The target was the 1,4-alpha-glucan branching enzyme of Actinomadura, possibly a single domain of it.

Target sequence: MGESQRRPVQGEHRYEQEVGSAREHEERPGRSLVTTDHEAIRRWADERGAEPSTVPGSDYGGRPGRLLFDFPGYGGERLEHISWDDWFRTFDERGLNFIYQEHRKDGSQSNFFQLENPHGGDGG

Starting nanobody, numbered sequentially along the chain: QLQLVESGGGLVQAGGSLRLSCTASGSTAKMGWFRQGPGKEREFVAVIRLRDGNTYYVDSVKGRFTISRDNAKNTLYLQMNSLKSEDTAVYYCAATEGYGNNKYYWGKGTRVTVSS

Predicted starting complex, target first:
């Protein structure tokens, strides 16, 4: 039921492996992956204990601001936790891609991710 | 304000087991363990999220370490089995206070040495 409205990965990704579902994984350790699939992102974050978040004071008009994750080891700037529903709604509304890594080349778990706007910033 | 007191560190042979404890002085939203090995940066080990009881582990300890909590005693445990020399570190109890807060409070640490 939920697959009828999946948003495809936007733009050309020559060096990333495209992932279309939570069942797909890196071809080999160290690969950069790209997806817009919500379950893939949620499972990746859940395995790492990450909480969907935004930066306090970055919201505008009652909408979440910059999207981030609060990883268990993060001790830096303050983050505000938001629901997965709000995170994904914002992610989709802004047309973002999720670039990420499952494991480093040595096989250790990676927390690397990057939110990419294929339209150059303000695509919304 | 929030205070965390660890105990249970010591010297243990590789393949052995050790259980760490940490008691918190007040309410927590997440409690966990971090460690710092000789010449290394402090790294995440395990955390339990109190609102749902979910646990998370760094990959290198999965299947060997178990984090748990006794709510009545406000005490966090780390059961460490099948210890390896690379587990040698100072282990720090850590916790966050309140909801939506990502600021950790830290204990003083307890030393674990794994001899081969």
């Amino acid at each position: 039921m939920g697959e009828s409205q999946r948003r495809p990965v936007q733009g050309e990704h020559r060096y990333e492996q495209e992932v279309g579902s939570a069942r797909e994984h890196e071809e080999r350790p160290g690969r950069s992956l790209v997806t817009t699939d919500h379950e893939a992102i949620r499972r990746w974050a859940d395995e790492r204990g990450a909480e969907p978040s935004t930066v306090p004071g970055s919201d505008y008009g009652g909408r979440p601001g910059r999207l981030l994750f609060d990883f268990p080891g993060y001790g830096g700037e303050r983050l505000e936790h938001i629901s997965w529903d709000d995170w994904f709604r914002t992610f989709d509304e802004r047309g973002l891609n999720f670039i990420y890594q499952e494991h480093r080349k040595d096989g250790s778990q990676s927390n690397f991710f990057q939110l990419e706007n294929p339209h150059g910033g303000d695509g919304g | 304000q929030l205070q965390l007191v660890e105990s249970g560190g010591g010297l243990v042979q590789a393949g052995g087991s050790l259980r760490l404890s940490c008691t918190a002085s007040g309410s927590t939203a997440k409690m966990g363990w971090f460690r710092q090995g000789p010449g290394k940066e402090r790294e995440f080990v395990a955390v339990i999220r109190l609102r749902d009881g979910n646990t998370y582990y760094v990959d290198s300890v999965k299947g060997r370490f178990t984090i748990s909590r006794d709510n009545a005693k406000n005490t966090l445990y780390l059961q460490m089995n099948s210890l390896k020399s690379e587990d040698t570190a100072v282990y720090y109890c850590a916790a966050t206070e309140g909801y939506g807060n990502n600021k950790y409070y830290w204990g003083k640490g307890t030393r674990v040495t794994v001899s081969s």

All structures and outcomes described here were computed predictions, not measurements.

The first design carried K30R/R49N/N102R, one change in each of the binder's complementarity-determining regions (CDRs). Lys30 had formed a salt bridge with target Asp70, Arg49 had rested against target Glu51, and Asn102 had hydrogen-bonded to the target backbone at Glu77 and Leu79. Grafting these changes onto the starting nanobody improved its predicted grip, making this design the incumbent. In a shifted pose, Asn49 hydrogen-bonded to Glu51 and both new arginines paired with Asp70. Extra positive charge probably suited this acidic site, although no change was isolated.

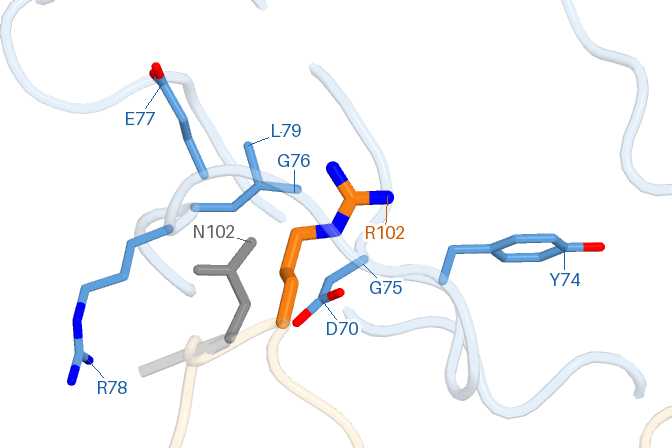
N102R beside target Asp70 and Tyr74 to Leu79, with the old side chain gray, the new one orange and target residues blue. Here and below, any dashes link polar atoms that lie close in one sampled model; some don't hold up in repeat predictions, and the text doesn't count them.

The next design introduced G100L/R102I into CDR3. Gly100 had grazed target Arg78 and Leu79, while Arg102 had paired with target Asp70 and lain along the neighboring loop. Versus the incumbent, this variant was predicted to be the weaker binder. No reliable pose emerged, but isoleucine cannot form a salt bridge, which may have contributed.

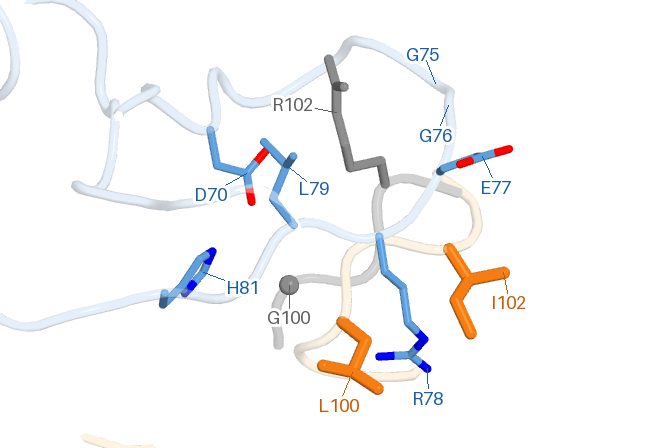
G100L/R102I overlaid on the incumbent's pose, near target Asp70, Arg78 and Leu79.

In N49R/N101Y, the replaced residues were Asn49, hydrogen-bonded to target Glu51, and Asn101, in marginal contact with target Arg78. With these changes, computed binding came out far weaker than for the incumbent. The complex could not be modelled confidently, so crowding by the two larger side chains remained a conjecture.

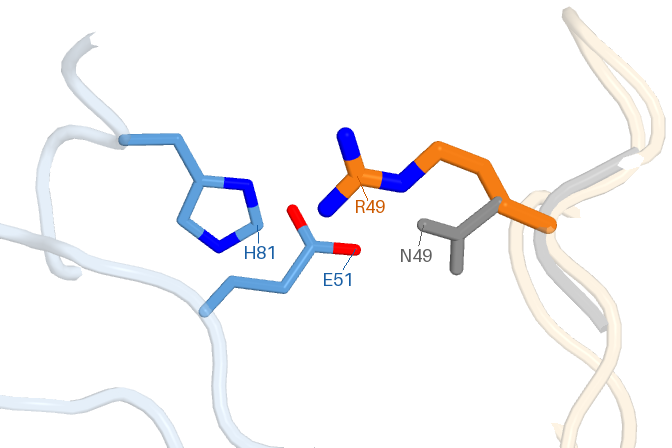
N49R overlaid on the incumbent's pose, near target Glu51 and His81.

R51D/G98V/N101D altered binder Arg51 and Gly98, which had no lasting contacts, and Asn101, which brushed target Arg78. Adding these changes to the incumbent greatly loosened its predicted grip. The pose was uncertain, but the shift toward negative charge may have been unwelcome at a largely acidic site.

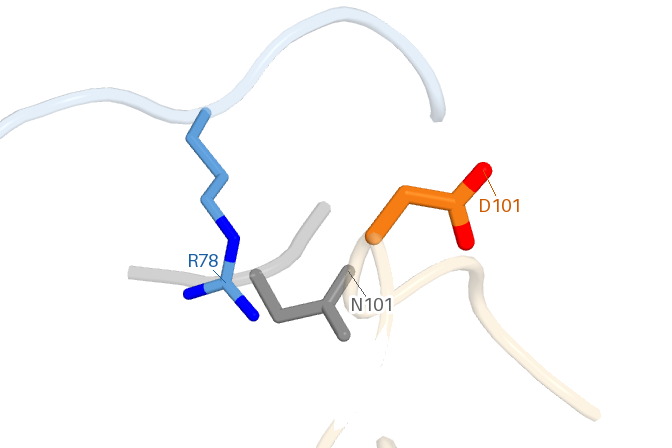
N101D overlaid on the incumbent's pose, beside target Arg78.

V47A/Y56W/R102K replaced binder Val47, which skimmed target Gly49, Tyr56, which rested on target Asp46 and Gly49, and Arg102, a partner of target Asp70. Relative to the incumbent, the variant was expected to bind much more weakly. It yielded no dependable pose. Lysine retains arginine's charge but offers fewer hydrogen bonds, a possible cost that could not be separated from the other two changes.

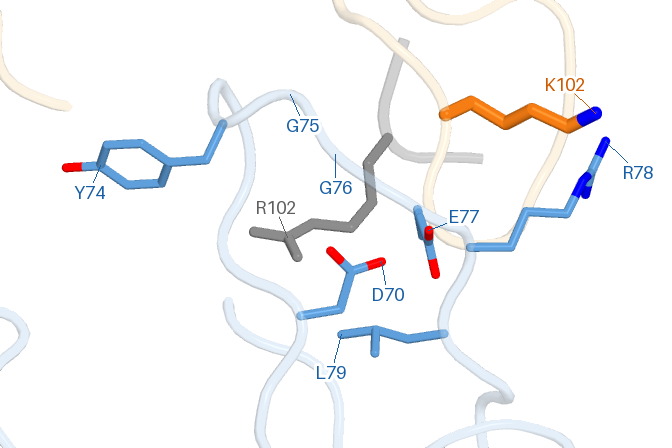
R102K overlaid on the incumbent's pose, near target Asp70 and Tyr74 to Leu79.

T96E/G98L changed two CDR3 residues that had made no steady contact. With this pair, predicted binding came out stronger, and both changes were carried forward. The backbone of Leu98 hydrogen-bonded to target Arg78, and binder Arg30 and Arg102 gained bonds to the target backbone at Asp70 and Gly76, respectively. Since Glu96 had no consistent partner in this model, the benefit may have come from a better-ordered loop.

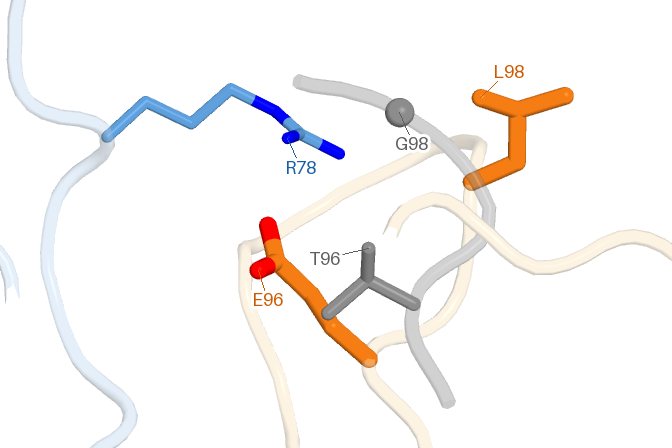
T96E/G98L shown with target Arg78.

D52S removed a CDR2 carboxylate that had sat close to the like charge of target Glu51. Grafting it onto the incumbent tightened the modelled grip, and it was retained. Ser52 made only glancing contact with Glu51, while binder Lys62 gained a salt bridge to target Glu47. Relief of charge repulsion was the likeliest explanation.

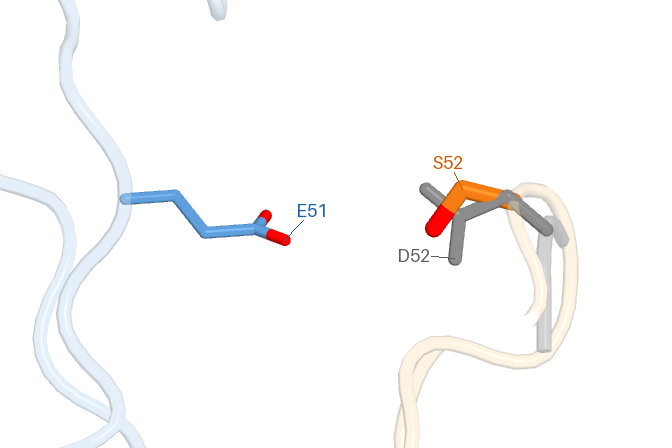
D52S beside target Glu51.

E96D/R102Y returned to CDR3. In the incumbent, Glu96 now paired with target Arg78, though close to the like charge of Asp70, and Arg102 engaged target Asp70, Arg78 and the backbone at Tyr74 and Gly76. The variant was predicted to be much the weaker binder. Tyr102 kept the Gly76 bond and lay against Arg78, but both salt bridges disappeared, presumably because aspartate was too short and tyrosine uncharged.

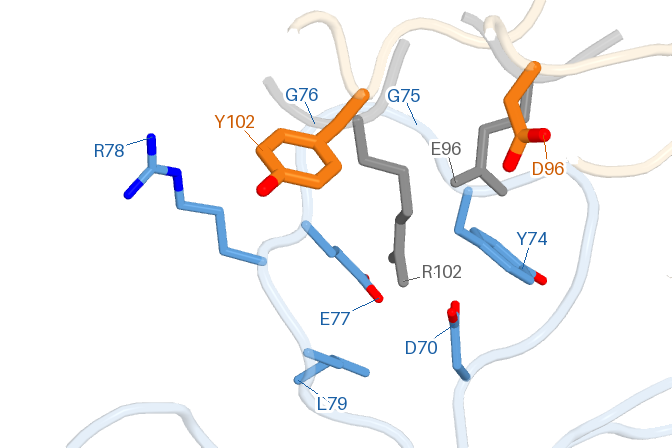
E96D/R102Y with target Asp70 and Tyr74 to Leu79.

Y56E replaced a ring at the edge of CDR2 that had covered target Asp46, Gly49 and Glu51 and hydrogen-bonded to Glu51. With this single change, computed binding came out far weaker than for the incumbent. The nanobody adopted a different pose, placing Glu56 against target Glu27 and Arg28. Exchanging aromatic packing for a carboxylate between two acids probably made the original site unfavorable.

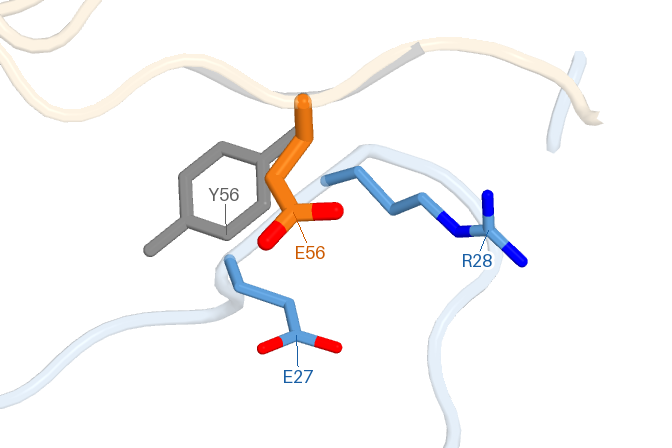
Y56E near target Glu27 and Arg28, with the earlier binder overlaid on the new pose.

T28A/N101S altered Thr28, a CDR1 residue without stable contacts, and Asn101, which lightly touched target Gly76 and Arg78. Introducing the pair sharply loosened the incumbent's predicted grip. Neither new residue engaged the target, and binder Tyr56 lost its hydrogen bond to target Glu51. The contacts did little to explain so large a decline.

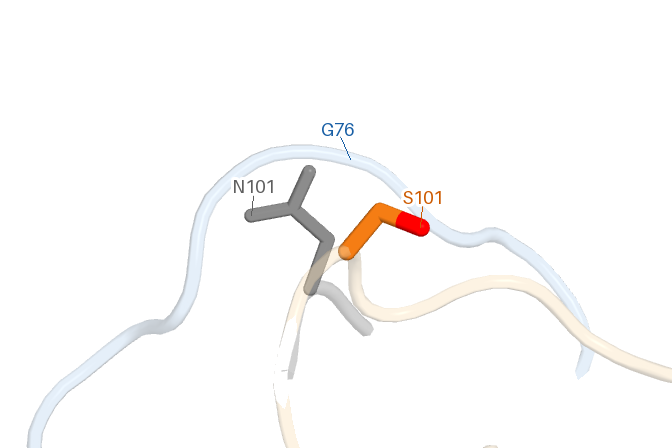
N101S beside target Gly76.

R30S/R102W exchanged both binder arginines that paired with target Asp70, of which Arg30 also leaned on target Pro72. Versus the incumbent, the variant was expected to be a far weaker binder. No trustworthy pose was obtained, but neither replacement could offset the charge of Asp70, a plausible cause.

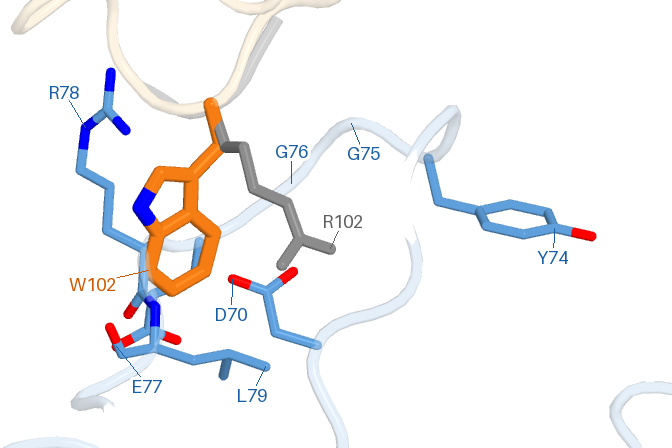
R102W overlaid on the incumbent's pose, near target Asp70 and Tyr74 to Leu79.

T55I changed a CDR2 threonine with no regular target partner. Predicted binding came out about equal to that of the incumbent, which stayed in place. Ile55 likewise found no partner. Elsewhere, binder Asn54 gained a hydrogen bond to target Glu51, perhaps offsetting the lost contacts of binder Arg30 with target Pro72 and binder Glu41 with target Arg104.

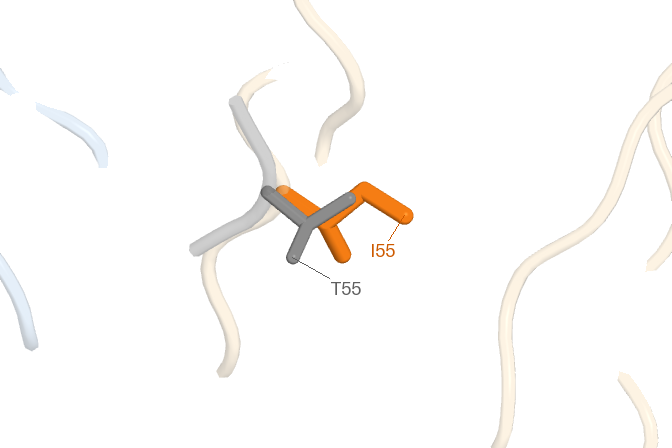
T55I, with no target residue near enough to be drawn.

S52D/E96T/R102N restored three starting residues. Ser52 had grazed target Glu51, while Glu96 and Arg102 had formed salt bridges with target Arg78 and Asp70, respectively. Grafting these reversions onto the incumbent greatly weakened its modelled grip. The pose was unresolved, but losing both bridges and renewing the repulsion from Glu51 could account for the result.

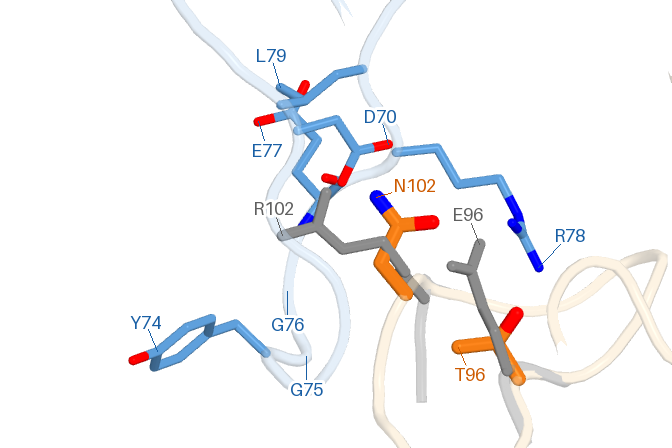
E96T/R102N overlaid on the incumbent's pose, near target Asp70, Gly76 and Arg78.

R30G/V47A trimmed binder Arg30, which held target Asp70 by side chain and backbone, and binder Val47, which joined it against target Pro72. Compared with the incumbent, the variant was predicted to bind far more weakly. It could not be placed with confidence, although lost charge pairing and thinner packing around the proline were both plausible causes.

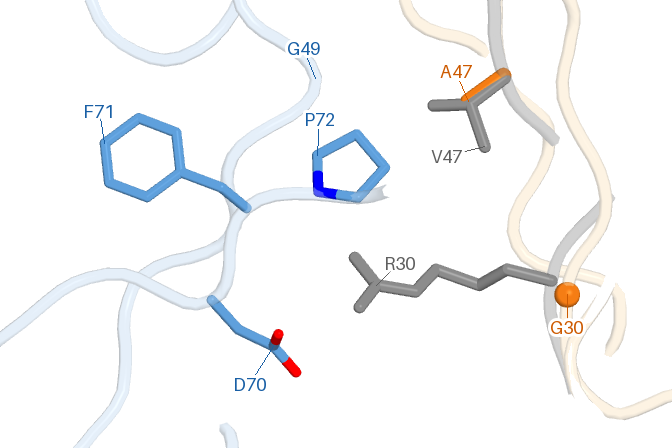
R30G/V47A overlaid on the incumbent's pose, near target Gly49, Asp70, Phe71 and Pro72.

R30K/L98R/R102Y replaced the two arginines at target Asp70, together with Leu98, whose backbone bonded to target Arg78. With these changes, computed binding came out far below the incumbent's. Lys30 bridged target Glu51 and Asp70, and Tyr102 hydrogen-bonded to Arg78, but Arg98 made no lasting contact. The new interactions apparently could not replace the second bridge to Asp70 and the arginines' bonds to the target backbone.

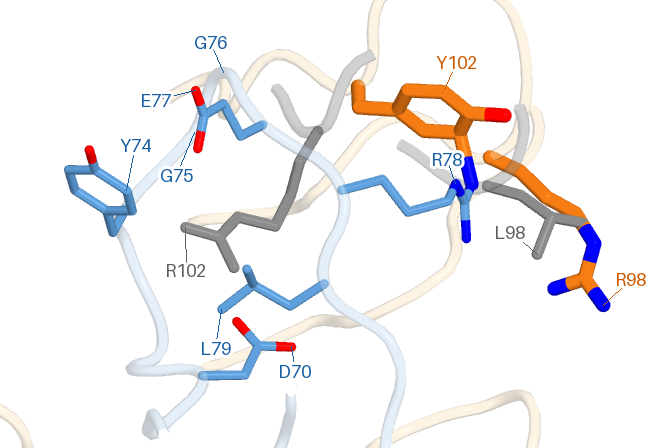
L98R/R102Y with target Asp70 and Tyr74 to Leu79.

T28A/T55I replaced two binder threonines, neither in steady contact with the target. Grafting the pair onto the incumbent improved its predicted grip, and both were kept. Ala28 and Ile55 also lacked partners, so direct contacts did not explain the gain. Because T55I alone had been neutral, Ala28 appeared helpful, at least alongside Ile55, which cast suspicion on N101S in the earlier T28A/N101S design.

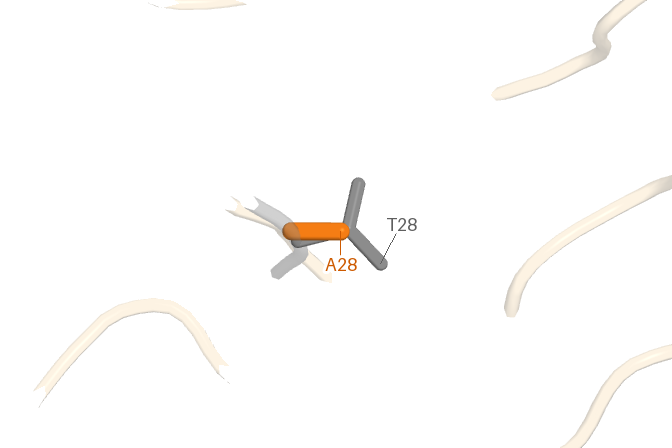
T28A, with no target residue near enough to be drawn.

This design was the best overall and was predicted to bind far more strongly than the starting nanobody. It carried T28A/K30R/R49N/D52S/T55I/T96E/G98L/N102R.

Final sequence: QLQLVESGGGLVQAGGSLRLSCTASGSAARMGWFRQGPGKEREFVAVINLRSGNIYYVDSVKGRFTISRDNAKNTLYLQMNSLKSEDTAVYYCAAEELYGNRKYYWGKGTRVTVSS

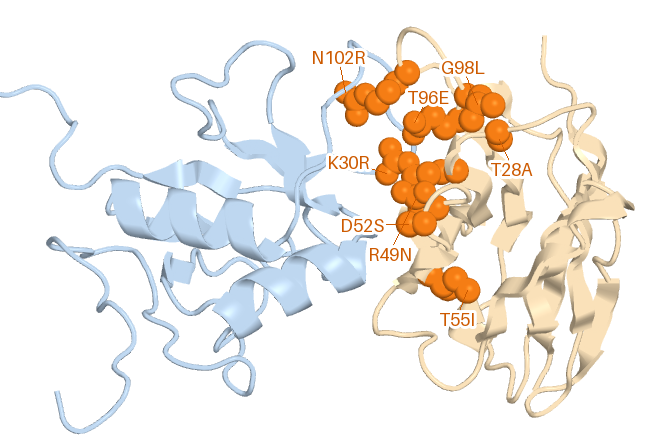
The final complex, with the target pale blue, the binder pale orange and side chains that differ from the start as orange spheres.

Taken together, the predictions favored arginines at binder positions 30 and 102, where they could both pair with target Asp70 and hydrogen-bond to the nearby backbone. Around target Glu51 they favored neutral, polar side chains, namely Asn49, Ser52 and Tyr56, the last also supplying aromatic packing. Binder Phe34, Phe44, Val47, Tyr104 and Trp106 provided a largely aromatic surface for the target loop at Pro72 and Gly73, although only Val47 among them was varied. Target Arg78 was met by binder Glu96 and the CDR3 backbone, and target Glu47 by binder Lys62.

The predictions argued most directly against acidic side chains at binder positions 52 and 56. They also disfavored every design that replaced Arg30, Arg102 or Asn101 or shortened Val47, though these changes were only ever made in combination with others.